A helical minibinder against an HNH endonuclease

A tryptophan on a helix gives this site its character, offering a broad aromatic face beside a run of lysine and arginine side chains. The target is an HNH endonuclease from the Terrabacteria group, possibly a single domain of it, and the binder is a 65-residue miniprotein with an acidic tail. Every structure, gain, loss and neutral effect described here is a computational estimate, not a measurement.

Target sequence: MNNNLDETGRWVQSLIDENNLDAFYFSWSWKKLRKEVMEEHKFECQECKKKGRYKRANLVHHVMHVDKHPRFALSKTYKFQGVEHKNLIPVCKTCHETVCHPERLRWNKREPLTEERW

Starting binder sequence: MSFEELERLFVSIVAKNPEFRQALMNGNYEKAMEFLLRYPSSNAPALAYYLYEFLMDDAEFEDED

In silico complex, binder last:
Amino acid sequence: MNNNLDETGRWVQSLIDENNLDAFYFSWSWKKLRKEVMEEHKFECQECKKKGRYKRANLVHHVMHVDKHPRFALSKTYKFQGVEHKNLIPVCKTCHETVCHPERLRWNKREPLTEERW
Amino acid sequence: MSFEELERLFVSIVAKNPEFRQALMNGNYEKAMEFLLRYPSSNAPALAYYLYEFLMDDAEFEDED
């Protein structure tokens, strides 16, 4: 299915505006694309593969976060400064939490006063 | 109705109906199908077929939060 970035962006933005972005993930277009990307990468976590490790991917990560860049929600690539980059990356749950979204880890949250650690 | 239009209708129904959304999130596809069979639309049979395809492709993958 061909991806029209402007049409996709308008549709997904309308879901975002209504606080219904999670409904996007029930679309067949997304499920088909997710499976396609998984198959293309042999269902391997790409971050683990960079480290020479073999681990099954659990999900496909959007480099261009869907809530901020809805036009790329159904795009395998994005373009930055004339260069094409992969947008959809199979990862395991651990790498998703630690590499793709490190800002969500509890040690990256605002800490209380330092003296509480001692 | 094109497949894209049916898809967007399905997603809209998920967005607007918490009972249906919760059934899908819990993997309770029997309850989800019952919801669609009561749904007051001439598109209910097409939506039911769409859900069937969704169930066949619902592998052990997660989505981003």

That tryptophan is the target's W28. The starting binder serves as the first running best, and substitutions are carried forward only when a step improves on the running best.

In step 1, with R8E+V14I+D57L, the binder is predicted to bind far more loosely. Its R8 had formed a salt bridge with target E7 and rested on target W11, so glutamate here may bring repulsion. The variant has no reliable pose in which to check this.

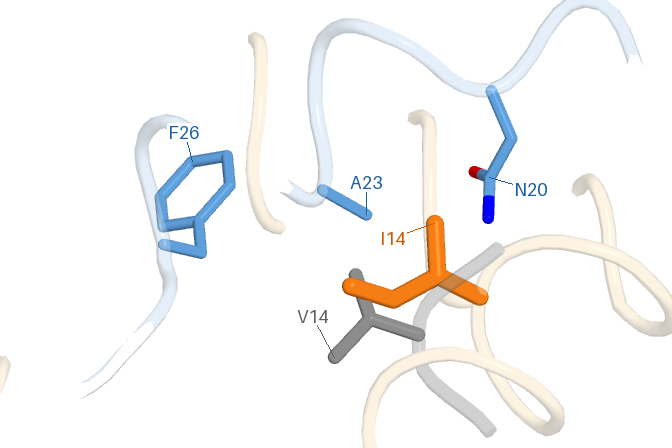
V14I beside target N20, A23 and F26, with the old side chain gray, the new one orange and target residues blue. These views use one predicted model apiece and draw its polar contacts as dashes; the discussion ignores those that don't recur across predictions.

In step 2, the complex with the D57L+F61A+D65Q variant is predicted to be tighter, and all three substitutions are kept. Binder D57 had no stable partner, whereas leucine lies against target W28, K31 and K32 and adds a backbone hydrogen bond to R34. Leucine plausibly suits the indole ring and the lysines' hydrocarbon stems, though its contribution is not isolated. Alanine keeps target R34 but gives up M38 and F43, and glutamine trades a salt bridge with target R104 for a backbone hydrogen bond.

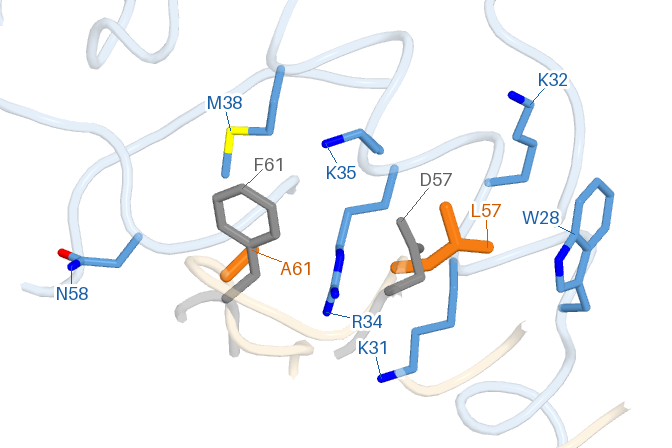
F61A and D57L near target W28, K31, K32, R34 and M38.

In step 3, judged against the running best, the A15K+A44S variant's predicted hold is far looser. Lysine keeps alanine's contact with target N20 and adds a hydrogen bond to the backbone of E18, while binder position 44 stays off the interface. These contacts do not explain the loss.

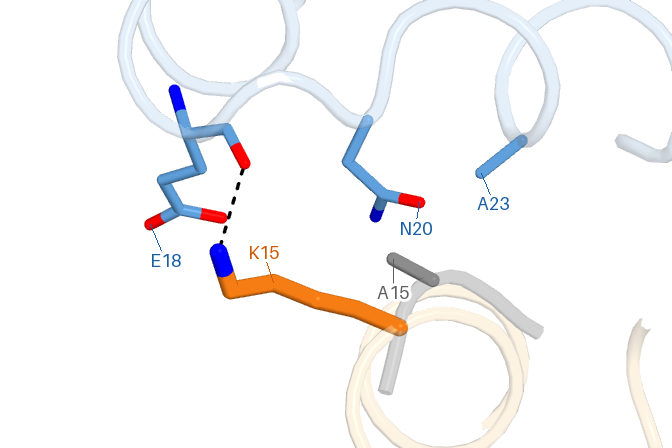
A15K near target E18, N20 and A23.

For the E7M+E60D+E64Q variant of step 4, computed affinity declines sharply, and no dependable pose emerges. Binder E7 had hydrogen-bonded to the target backbone at W28 and S29, a role methionine fills poorly. Binder E64 had bonded to target H61, H62, H96 and H101, so either substitution could be costly.

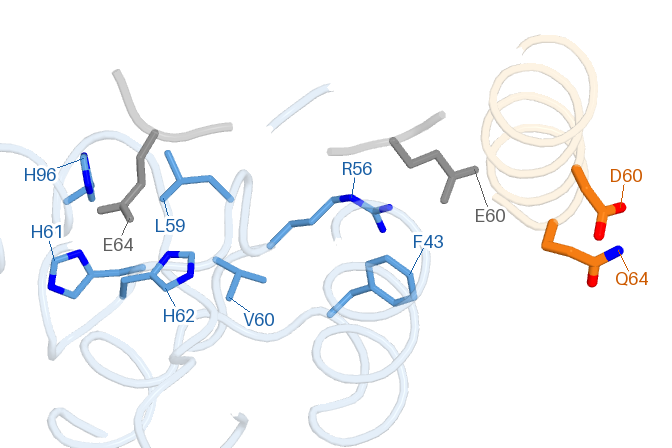
E64Q and E60D, laid onto the earlier pose, near target F43, R56, H61, H62 and H96.

The E7Q+V11L+A61F change in step 5 is expected to hurt binding badly. Glutamine removes the charge facing the target backbone at W28 and S29, and leucine enlarges a side chain nestled among target W11, L15, A23 and S27. Either could disturb the fit, but the variant's placement is uncertain.

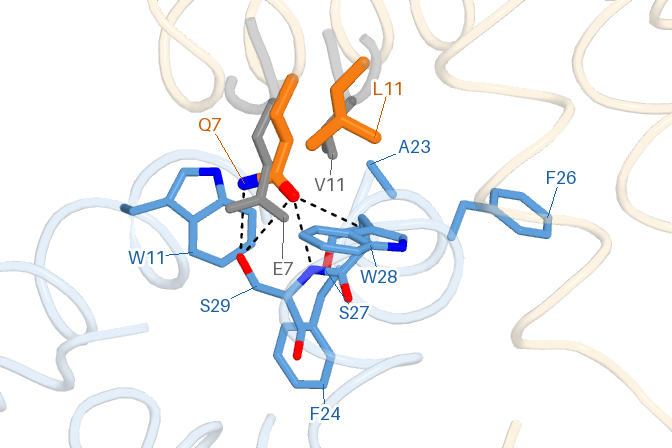
V11L and E7Q near target W11, A23, S27, W28 and S29.

With R21G+E53D+E64L in step 6, the binder is modelled as binding much more loosely. Leucine cannot reproduce glutamate's hydrogen bonds to the target histidines and only grazes target R56. The pose moves and backbone bonds to target R34 and N58 vanish, suggesting that the tail loses its anchor without compensation.

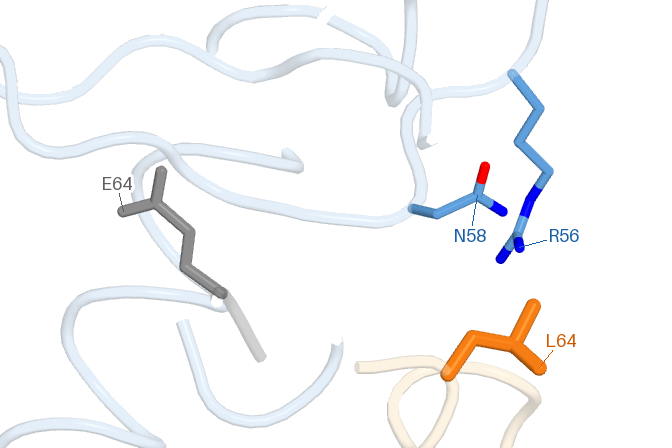
E64L near target R56 and N58, with the old binder laid onto the new pose.

In step 7, the complex with the F3E+D58E+E60L variant is predicted to be far less tight. Binder position 3 exchanges packing against target W28 for a salt bridge with K32, while position 58 keeps its bridge to target K31. Binder L57 also loses its contacts with target K32 and R34. An exposed ion pair may be poor payment for uncovering the tryptophan.

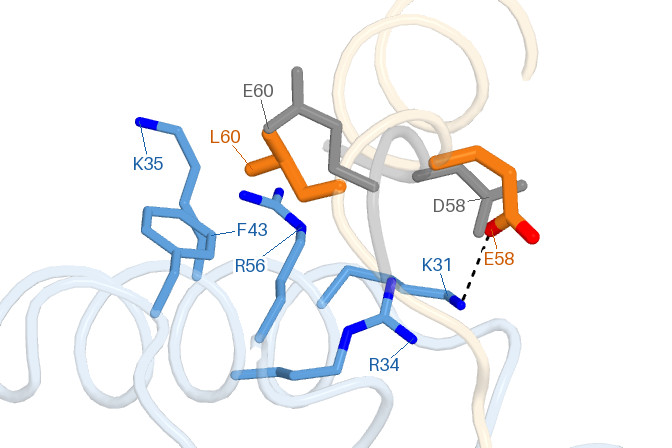
D58E and E60L near target K31, R34, K35, F43 and R56.

In step 8, the E53Y+L57S+E64Y variant's modelled hold is far looser than the running best's. Serine only brushes target W28 and K31, where leucine had packed, and neither tyrosine finds a lasting partner. Losing the nonpolar patch and the tail's hydrogen bonds together is a likely cause.

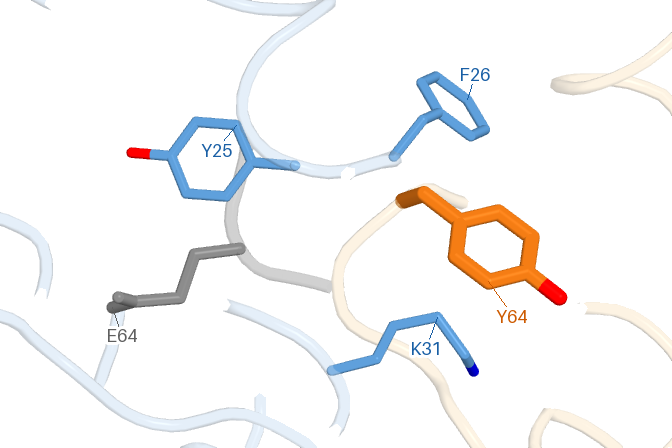
E64Y near target Y25, F26 and K31, with the old binder laid onto the new pose.

For the V14I+D63H variant of step 9, predicted affinity falls steeply. Isoleucine keeps valine's contacts with target A23 and F26. Histidine, however, loses aspartate's salt bridges to target K31 and R34, its hydrogen bond to W30 and its contact with Y25, and the binder shifts. The lost negative charge is the more visible suspect.

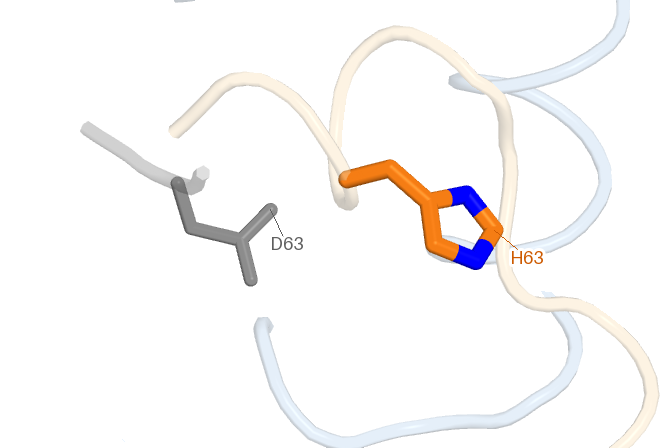
D63H, with the old binder laid onto the new pose and no target residue close enough to draw.

The F10K+L57W+D63G change in step 10 is predicted to hurt binding greatly. Glycine removes the same aspartate, and tryptophan may be too bulky for leucine's place against target W28, K31 and K32. Without a trustworthy pose, both explanations remain conjecture.

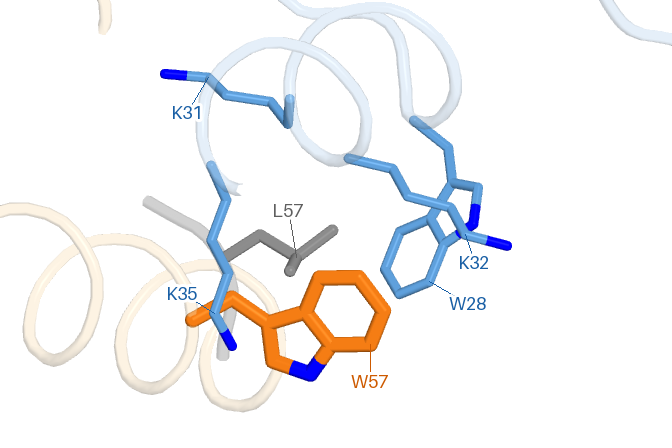
L57W near target W28, K31, K32 and K35.

Given V11L+E53R+F54I in step 11, the binder is expected to bind far more loosely, again with no settled placement. Binder V11 had sat against target W11 and L15, and binder F54 against target F26 and K31. Reshaping both may spoil the packing, while arginine adds positive charge near an already basic helix.

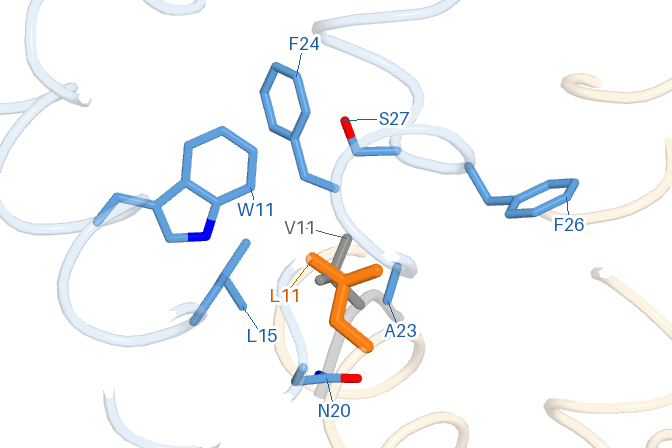
V11L near target W11, L15, A23 and S27.

In step 12, the computed complex with the F3M+E7K+V14A variant is much weaker, and its geometry is unresolved. Lysine's side chain cannot accept the hydrogen bonds that glutamate drew from the target backbone. The variant also gives up an aromatic ring beside target W28 and some bulk beside A23 and F26, so all three substitutions may contribute.

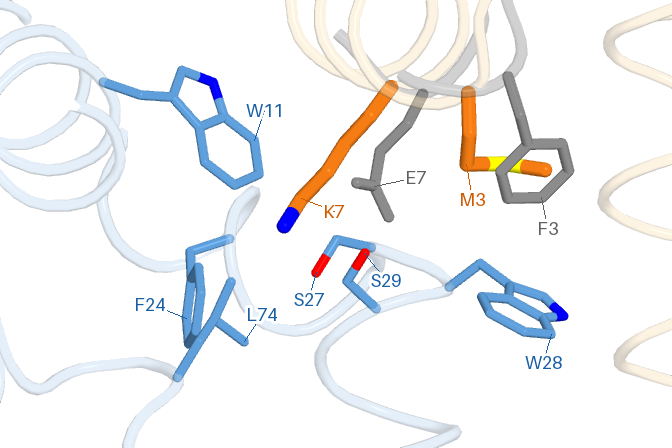
E7K and F3M, laid onto the earlier pose, near target W11, S27, W28 and S29.

In step 13, judged against the running best, the F54L+E64Y variant's predicted hold is firmer, and both substitutions are carried forward. Leucine retains phenylalanine's contacts with target F26 and K31 and also reaches W28. Tyrosine leaves the target histidines, settling against F43 with a backbone hydrogen bond to R56 as the pose shifts. The histidine contacts thus appear dispensable. Since E64Y also featured in step 8, its value may depend on the leucines at binder positions 54 and 57.

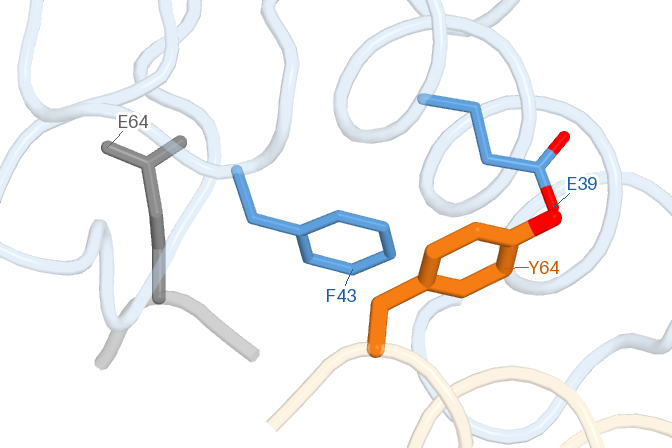
E64Y near target E39 and F43, with the old binder laid onto the new pose.

For the V11F+D63H variant of step 14, modelled affinity declines heavily. Phenylalanine touches target A23, F26 and S27 but misses W11 and L15, which valine had reached, and binder V14 lifts off target A23. Binder D63 has no stable contact by now, so the poorer seating of the first helix seems the likelier cause.

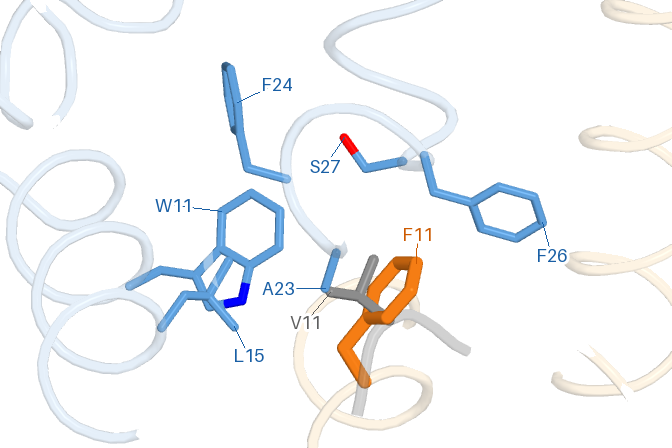
V11F near target W11, L15, A23, F26 and S27.

The V11F+A15K+E60Y change in step 15 is computed to hurt binding severely. Phenylalanine again misses target W11 and L15, and the pose moves. Lysine gains a salt bridge with target E18, but tyrosine forfeits one with target K35, so the new ion pair apparently cannot cover the losses.

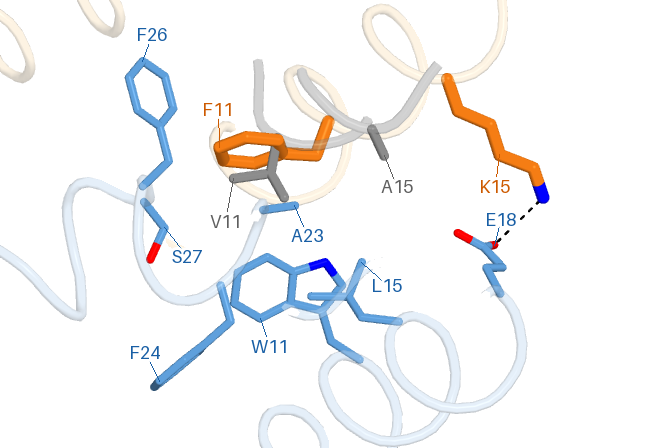
V11F and A15K near target W11, L15, E18, A23 and F26.

With V11F+V14I+E53M in step 16, the binder is predicted to bind more tightly and becomes the running best. This time phenylalanine keeps valine's contacts with target W11, L15, A23 and S27 and adds a backbone hydrogen bond to N20. Isoleucine stays on target A23, and methionine lies against target W28, which glutamate had scarcely reached. Binder D58 also gains a salt bridge with target R34. The larger ring seems to depend on its neighbours, though no single substitution can take the credit.

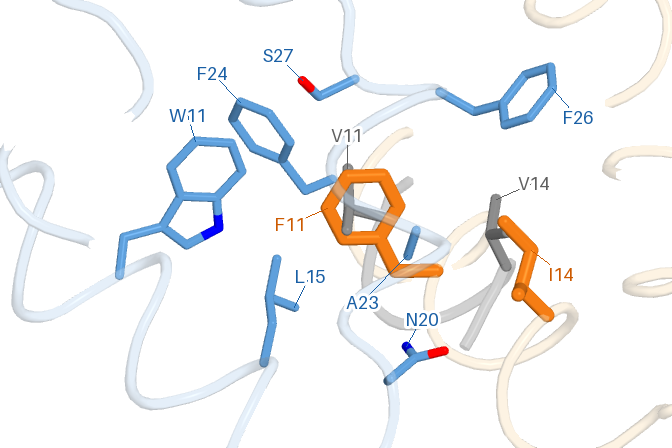
V11F and V14I near target W11, L15, N20, A23 and S27.

In step 17, the complex with the E60Y+A61F+E62P variant is expected to be far less tight. Phenylalanine gains target K35, but tyrosine finds no partner and proline loses glutamate's contact with target R56. Proline may also constrain the backbone where the binder's tail leaves its last helix.

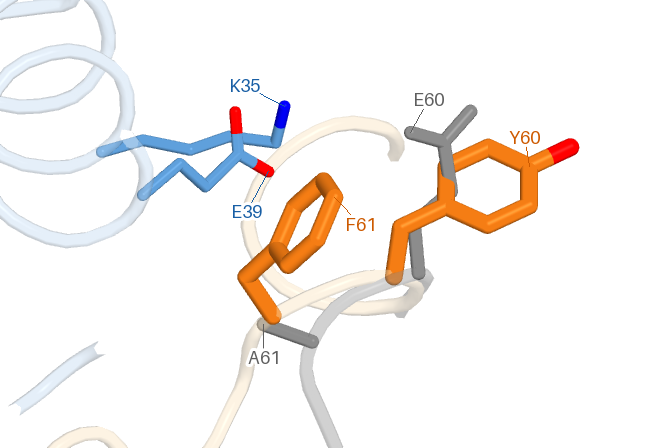
A61F and E60Y near target K35 and E39, with the old binder laid onto the new pose.

In step 18, the L37K+A61F variant's predicted hold is about as firm as the running best's, and neither substitution is kept. Binder position 37 stays off the interface, and position 61 only skims the target with either side chain. This suggests that A61F was not the main liability in step 17.

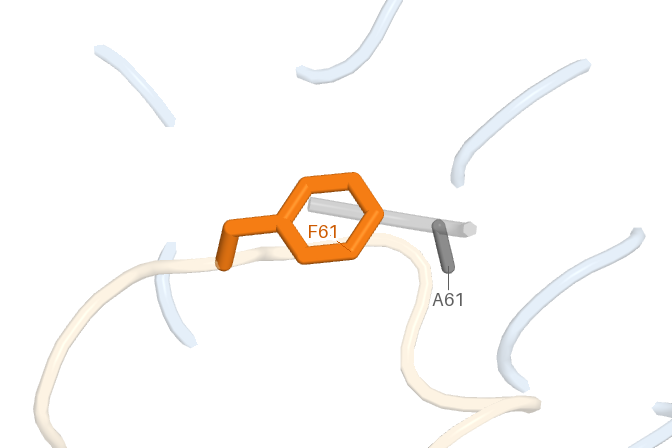
A61F, with the old binder laid onto the new pose and no target residue close enough to draw.

The overall best is the design from step 16, carrying V11F+V14I+E53M+F54L+D57L+F61A+E64Y+D65Q. It is predicted to bind far better than the start, through a confidently modelled interface.

Final binder sequence: MSFEELERLFFSIIAKNPEFRQALMNGNYEKAMEFLLRYPSSNAPALAYYLYMLLMLDAEAEDYQ

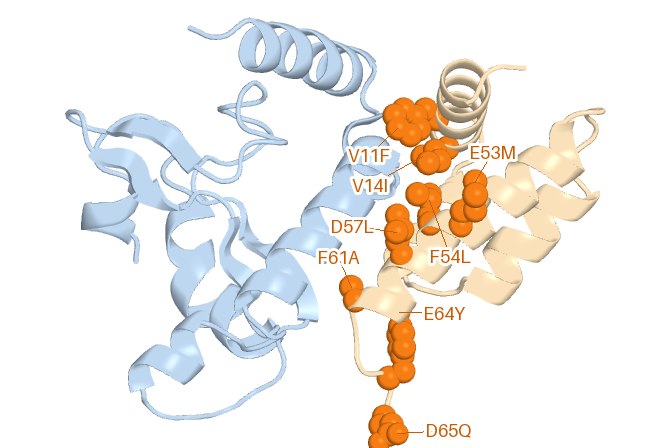
The final complex, with the target pale blue, the binder pale orange and side chains that differ from the start as orange spheres.

The predictions favor a nonpolar collar around target W28, supplied by binder F3, M53, L54 and L57, with binder E7 and Y50 hydrogen-bonding to that tryptophan's backbone. They favor hydrophobic cover for target F26 from binder L24, M25, Y29 and L54, and a nonpolar residue at binder position 11 that reaches target W11 and L15 while position 14 stays on target A23. An acid at binder position 58 complements target K31 and R34.

The predictions disfavor replacing binder E7, putting a charge at position 3 or lysine at 15, and using serine or tryptophan at 57, although each was tried only alongside other substitutions. Variants altering binder E60 or D63 also fare poorly, not always for a visible reason. New salt bridges do not appear to redeem lost packing, and releasing the tail from the target histidines is favored only where the packing around target W28 also grows.